# Fitting a minibinder to an IrrE N-terminal-like domain

A proline sits at the heart of this site, flanked by greasy side chains and charged ones. It belongs to our target, an IrrE N-terminal-like domain-containing protein from a Nanoarchaeota archaeon.

Target sequence: MTGNTLLSMIMERPIRLEFNESLQFLAPYFGIQISEVKNPVITLLDTIPGFIPPNEIILPQTVYDKEAISHEAGHFLHYNVNPGAFESEDPSSRIGSEIVAYNSSFVYTFMNPEDVNISQERMSKADDVHRESYLIALELFRKYGGEKISELARHDISNVLCEAKRLLE

Starting binder, 73 residues: MREEFREIYEELMEMTPEELEEHAEELAELYEEAIRGGNKEIREMLRELAEKIAEVDPEFARVIMYNLDQAER

This is the structural model for those sequences.
């Protein structure tokens, strides 16, 4: 057996348990019941994390990362309350979905807003969509925690950024 | 530390990488306890195991070490 096979066997269970725990924790913030959604399919690959509608979750098999895992759980839940949010790849739609996912990951991962440290390396390497959505989601987390997730998830995706900015005024 | 984890660890340390594949579930239990359970003694035990394996399977060792370090933060 190759080292990749043993490694995936060891890594798989903690990742799956963390993802399932994040779904249970986050579902109330989206206002949905897990019993009403399709079962997610987790695919472990040596690639960046991702969500492919309607239910495929891509997670790195060599990195255990609670923020990344819960971020994708946020996309999955967002899709389930608002599938239309994922019909377009234009920048405003992507910023909207990333705001919701980052807010979700912050709520799941951190006990207090002060525990979130902004990585300068991460910010310098992020494209504009991920950088802006991350910073907006952090401000939302600091001001409201997870209280606005359900509203933003159900909003017209191209307008989520504008709504988030209005909430932060 | 639970005595059963120590006994499992001691058995795993005597195994070749091929033998470890046959005991992946036991290794996964130790790894999960180290990562999700926050057990510092088990983290140290897994570091020793990874160091033993590093000369034979350096990728396995590197990944395990990286994730153990992340768990401590």
């Amino acid at each position: 057996m190759t080292g990749n096979t043993l490694l995936s066997m060891i890594m798989e269970r903690p990742i799956r348990l963390e993802f399932n725990e994040s779904l249970q924790f986050l579902a109330p913030y989206f206002g949905i019941q897990i019993s009403e959604v399709k079962n997610p399919v987790i695919t472990l690959l040596d690639t960046i994390p991702g969500f492919i509608p309607p239910n495929e979750i891509i997670l790195p098999q060599t990195v255990y990362d609670k923020e990344a895992i819960s971020h994708e759980a946020g996309h999955f839940l967002h899709y389930n309350v608002n599938p239309g949010a994922f019909e377009s790849e234009d920048p405003s739609s992507r910023i909207g979905s990333e705001i919701v996912a980052y807010n979700s990951s912050f709520v799941y991962t951190f006990m207090n807003p002060e525990d979130v440290n902004i990585s300068q390396e991460r910010m310098s390497k992020a494209d504009d969509v991920h950088r802006e959505s991350y910073l907006i989601a952090l401000e939302l987390f600091r001001k409201y925690g997870g209280e606005k997730i359900s509203e933003l998830a159900r909003h017209d995706i191209s307008n989520v950024l504008c709504e988030a900015k209005r909430l932060l005024e | 530390m639970r005595e059963e984890f120590r006994e499992i660890y001691e058995e795993l340390m005597e195994m070749t990488p091929e033998e470890l594949e046959e005991h992946a579930e036991e290794l996964a239990e130790l790894y999960e306890e180290a990562i999700r359970g926050g057990n510092k003694e088990i983290r140290e035990m897994l570091r020793e195991l990874a160091e033993k394996i590093a000369e034979v399977d350096p990728e396995f060792a590197r990944v395990i070490m990286y994730n153990l370090d992340q768990a401590e933060r």

Binder helix 3 lies across that proline, Pro14, and the target's nearby Met9, Ile10 and Arg13. Helix 5 meets the target's Leu6, Leu7 and a loop running from Thr62 to Tyr64. Each variant is built on, and compared with, the best design so far: the incumbent. All structures and outcomes here are a model's predictions, not laboratory measurements.

## 1. F60W + Y66F

F60W + Y66F scores below the incumbent. In the starting binder, Phe60 rests against target Leu6, Leu7 and Ile10, and Tyr66 against target Val63. The variant has no reliable predicted placement. Tryptophan may be too bulky here, but the two substitutions arrive together.

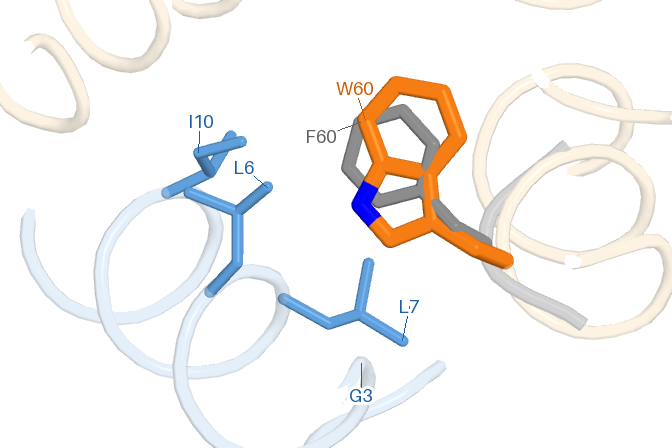
F60W laid onto the earlier pose near target Leu6, Leu7 and Ile10, with the old side chain gray, the new one orange and target residues blue. These views use one predicted model apiece and draw its polar contacts as dashes; some don't hold up in repeat predictions, and the text doesn't count them.

## 2. L27K + Y31E + D57L + N67Q

This set is predicted to be deleterious, and the model cannot settle on a complex. Charges replace binder Leu27 and Tyr31, which both covered target Ile10, probably a poor trade on a hydrophobic surface. Binder Asn67, which hydrogen-bonded to the backbone of target Thr62 and Tyr64, is lengthened too, while the replaced Asp57 only grazed the target.

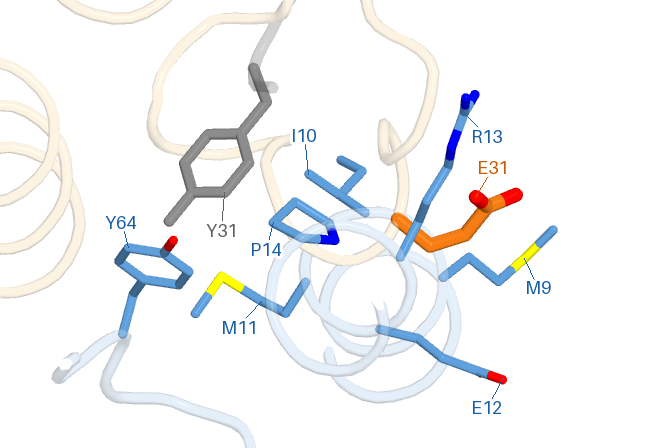
Y31E laid onto the earlier pose near target Ile10, Met11 and Pro14.

## 3. A28W

On its own, A28W scores below the incumbent. Binder Ala28 only brushes target Met9 and Ile10, and with tryptophan the docking becomes uncertain. There is probably too little room for a double ring.

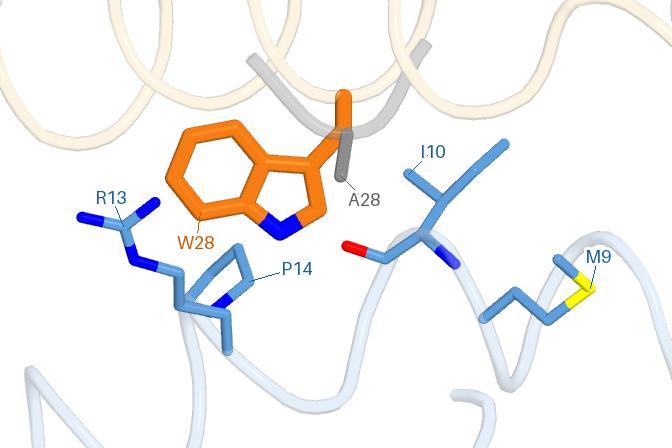
A28W beside target Met9, Ile10, Arg13 and Pro14.

## 4. Y31R + Y66H

The prediction for Y31R + Y66H is deleterious, with no dependable pose. The binder's two tyrosines covered target Ile10, Met11, Pro14 and Val63. Arginine and histidine plausibly suit those nonpolar partners less well, though their effects cannot be separated.

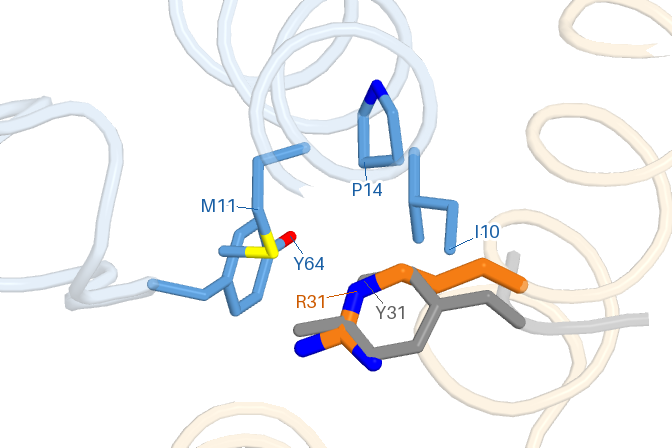
Y31R beside target Ile10, Met11, Pro14 and Tyr64.

## 5. L27I + A28N

L27I + A28N scores below the starting design, which remains the incumbent. Both binder positions face target Ile10, and the model gives no trustworthy arrangement once they change. Isoleucine's different branching or asparagine's polar amide could be responsible.

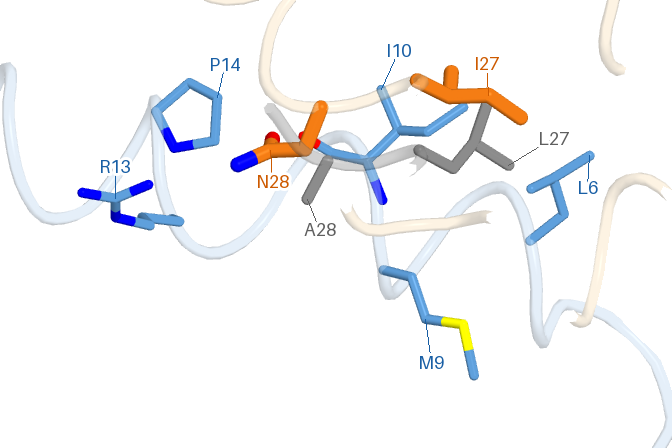
L27I and A28N near target Leu6, Met9, Ile10 and Arg13.

## 6. E21K + E29D

This pair is predicted to be beneficial and becomes the incumbent. Binder Glu29 had no lasting contact, whereas the shorter Asp29 forms a salt bridge with target Arg13. Binder Lys21 only skims target Leu6. Elsewhere, binder Asp57 gains a hydrogen bond to target Asn4, and binder Val63 reaches target Met11. The salt bridge is an appealing explanation, but neither substitution is tested alone.

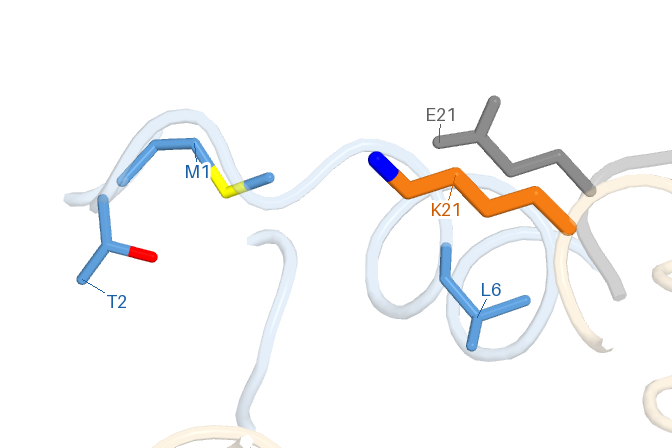
E21K near target Met1, Thr2 and Leu6.

## 7. Y31F

Y31F scores above the incumbent and is carried forward. The binder's ring keeps its contacts with target Ile10, Met11 and Pro14, suggesting that this nonpolar patch prefers it without a hydroxyl. Binder Leu20 also picks up target Leu6, while binder Val63 lets go of Met11.

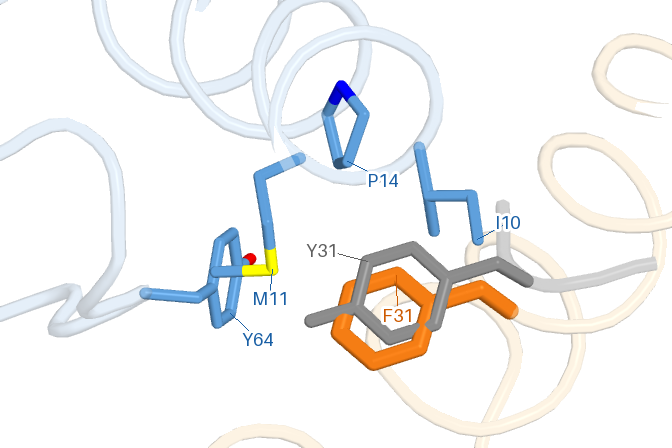
Y31F against target Ile10, Met11, Pro14 and Tyr64.

## 8. R36N + E59D + F60G + Y66F

Together these are predicted to be neutral, so the incumbent stays. Binder Arg36 formed salt bridges with target Glu18 and Glu21. Asn36 gives those up but hydrogen-bonds to the backbone of target Pro14. Binder Asp59 loses contact with target Leu7, Gly60 scarcely reaches it, and Phe66 still covers target Val63.

New packing by binder Ile35 and Asn67 on target Met11 may offset some of the losses. In this combination, neither the arginine nor the ring at 60 is indispensable.

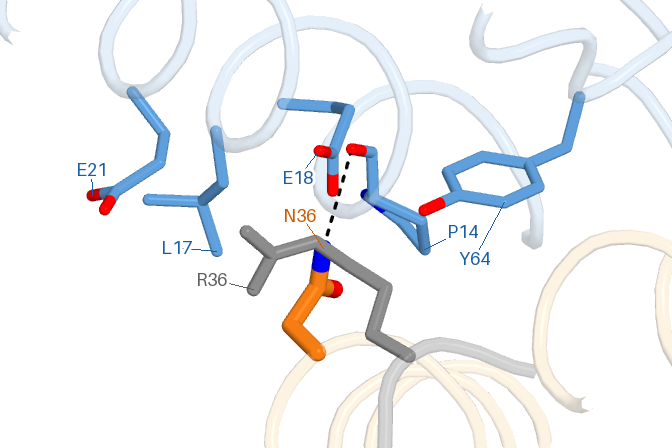
R36N near target Pro14, Leu17, Glu18 and Glu21.

## 9. I35V

I35V scores below the incumbent. Though one carbon smaller, the binder's valine still touches target Tyr64. Binder Tyr66 loses its contact with target Val63, perhaps reflecting a small shift along that loop.

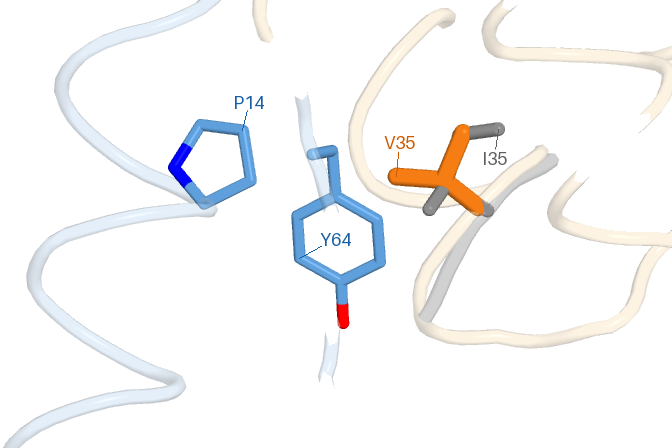
I35V near target Pro14 and Tyr64.

## 10. A28Q + F60Y

A28Q + F60Y is predicted to be strongly deleterious. Yet binder Gln28 adds hydrogen bonds to target Arg13 and the Met9 backbone, and Tyr60 keeps the phenylalanine's partners. Packing disappears between binder Arg36 and target Glu18, and between binder Ile64 and target Leu7. The contacts hardly explain so large a drop, although a long side chain at 28 or a hydroxyl among the target's leucines could be costly.

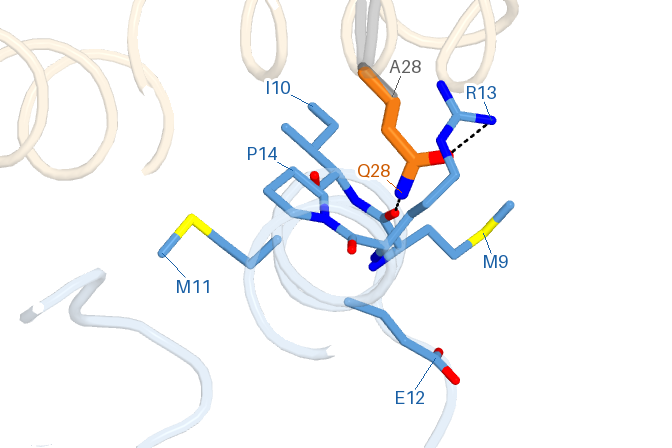
A28Q beside target Met9, Ile10, Arg13 and Pro14.

## 11. A24P + A28T + E32V + F60V

This combination scores above the incumbent and replaces it. Binder Pro24 adds target Leu6 to the Met9 contact that alanine made. Thr28 hydrogen-bonds to the backbone of target Met9 while nestling against Ile10 and Arg13, a dual role suited to its hydroxyl and methyl groups.

Binder Val32 trades a salt bridge with target Arg13 for packing on Pro14, and Val60 keeps target Leu6 and Leu7 but releases Ile10. Compact side chains may let the helices seat better, though the credit belongs to the whole set.

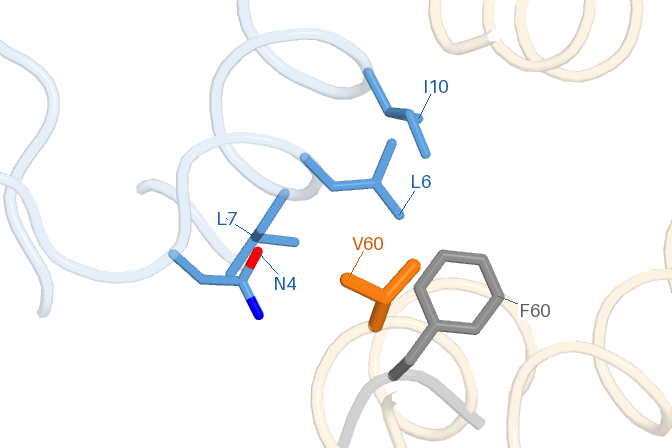
F60V near target Asn4, Leu6, Leu7 and Ile10.

## 12. P24I + F31W

P24I + F31W scores far below the incumbent. Binder Ile24 loses target Leu6, and Trp31 retains target Ile10, Met11 and Pro14 but not Tyr64. Binder Thr28 also loses its backbone hydrogen bond, and Arg36 its packing on target Pro14 and Tyr64. Added bulk at either position may be nudging helix 3 out of place.

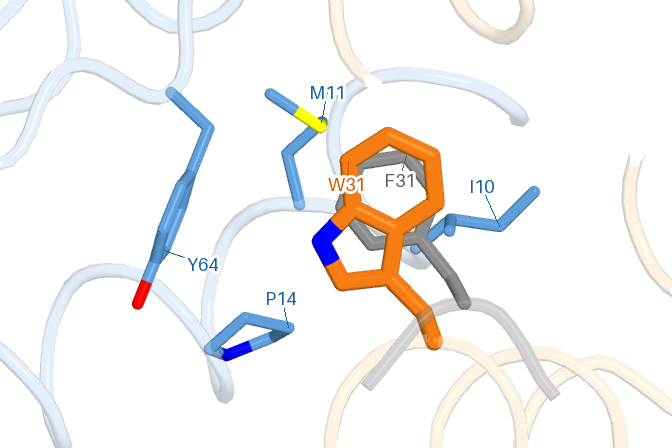
F31W beside target Ile10, Met11, Pro14 and Tyr64.

## 13. V32L + V63A

The predicted effect of V32L + V63A is neutral, and neither is kept. Binder Leu32 spreads beyond target Pro14 to Arg13 and Leu17, while Ala63 loses target Met11 and Thr62, holding only Leu7. Binder Arg36 gives up Pro14 and Leu17, so the longer leucine may simply take over surface already covered.

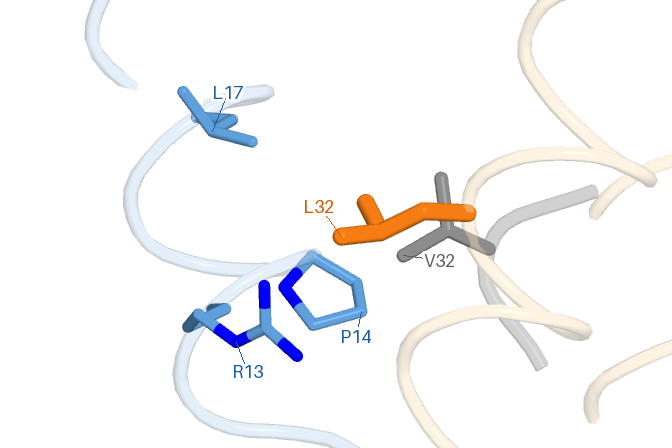
V32L against target Arg13, Pro14 and Leu17.

## 14. L20I + I35V

L20I + I35V is predicted to be beneficial and becomes the incumbent. Binder position 20 has no persistent target contact before or after, Val35 still meets target Tyr64, and binder Pro24 loses target Leu6. These contacts do not explain the gain. I35V was deleterious alone in variant 9, so either its effect depends on the surrounding sequence or L20I outweighs it.

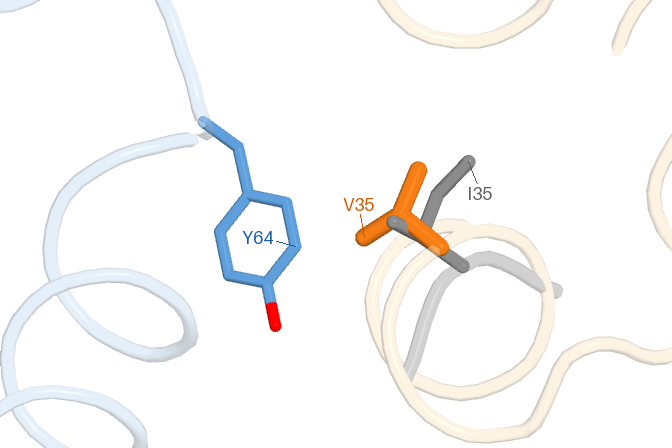
I35V beside target Tyr64.

## 15. E51N

E51N scores level with the incumbent and is not adopted. Neither side chain at this position on binder helix 4 engages the target, which probably explains why removing the charge matters little.

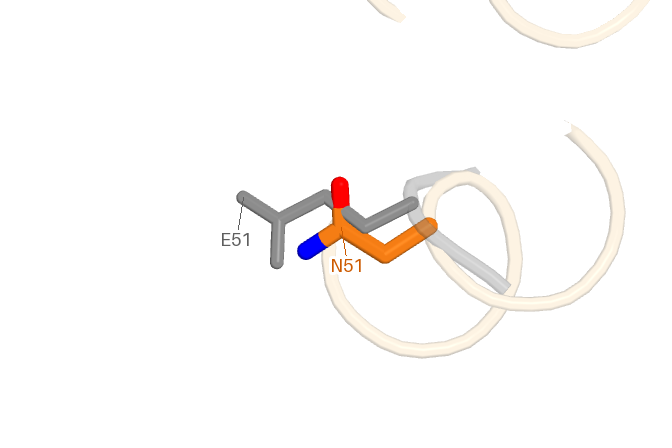
E51N, with no target residue near enough to draw.

## 16. E44K

E44K is predicted to be neutral, leaving the incumbent in place. This charge reversal on binder helix 4 neither makes nor breaks a steady contact with the target.

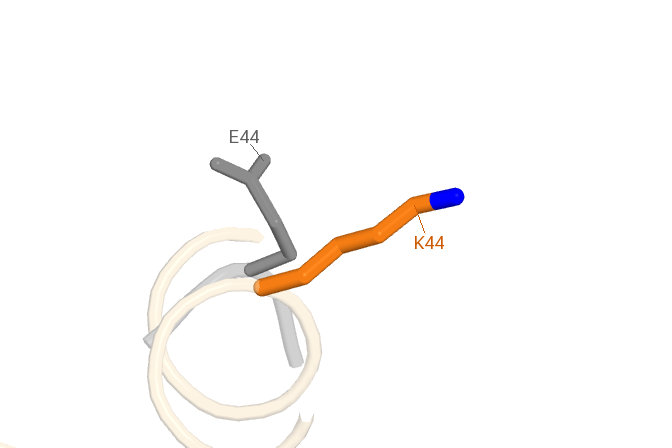
E44K, with no target residue close enough to show.

## 17. T28D + D29Q + V35I + E59D

This variant scores far below the incumbent. Binder Asp28 forms a salt bridge with target Arg13 but loses threonine's backbone hydrogen bond and Ile10 packing. Gln29 surrenders the existing bridge to Arg13, while Ile35 still touches target Tyr64.

Binder Asp59 no longer reaches target Asn4 or Leu7, and Asp57 also loses its hydrogen bond to Asn4. The relocated salt bridge apparently cannot repay these losses, though no single substitution can be blamed.

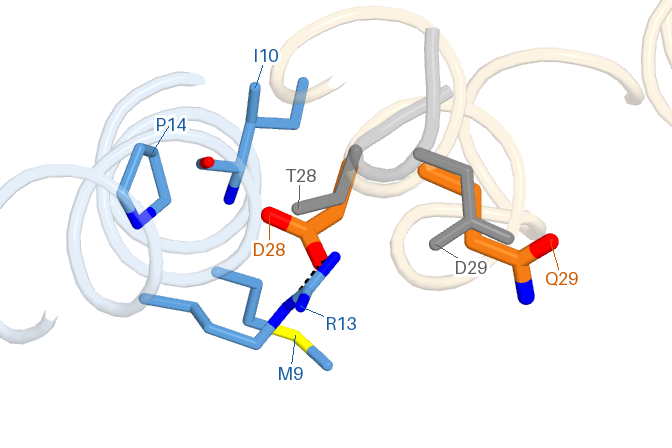
T28D and D29Q near target Met9, Ile10, Arg13 and Pro14.

## What this target wants

The best design is variant 14, which scores far above the start and has a confidently predicted interface. It carries L20I + E21K + A24P + A28T + E29D + Y31F + E32V + I35V + F60V.

Final binder: MREEFREIYEELMEMTPEEIKEHPEELTDLFVEAVRGGNKEIREMLRELAEKIAEVDPEVARVIMYNLDQAER

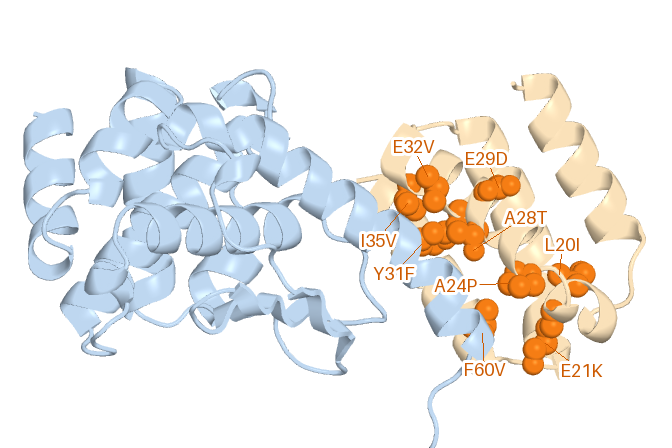
The final complex, with the target pale blue, the binder pale orange and side chains that differ from the start as orange spheres.

The predictions favor a close hydrophobic fit. Binder Phe31 over target Ile10, Met11 and Pro14 is the one improvement shown in isolation. Around it, binder Pro24, Leu27 and Val32 cover target Met9, Ile10 and Pro14, while Val60 and Val63 cover Leu7. Binder position 28 does best with compact threonine, which both packs and bonds to the target backbone. Position 35 takes a branched nonpolar side chain against target Tyr64, with the preferred size uncertain.

Polar contacts line the edges. Binder Asp29 pairs with target Arg13, and Asp57 and Glu59 with target Asn4. Binder Asn67 holds the backbone of the target's Thr62 to Tyr64 loop. Binder Arg36 bridges to target Glu18 and Glu21, although one variant does without it at no net cost.

The predictions discourage tryptophan at binder position 28 and, on evidence from combined substitutions, long or charged side chains there, charge or extra bulk at 31, and rings larger than phenylalanine at 60.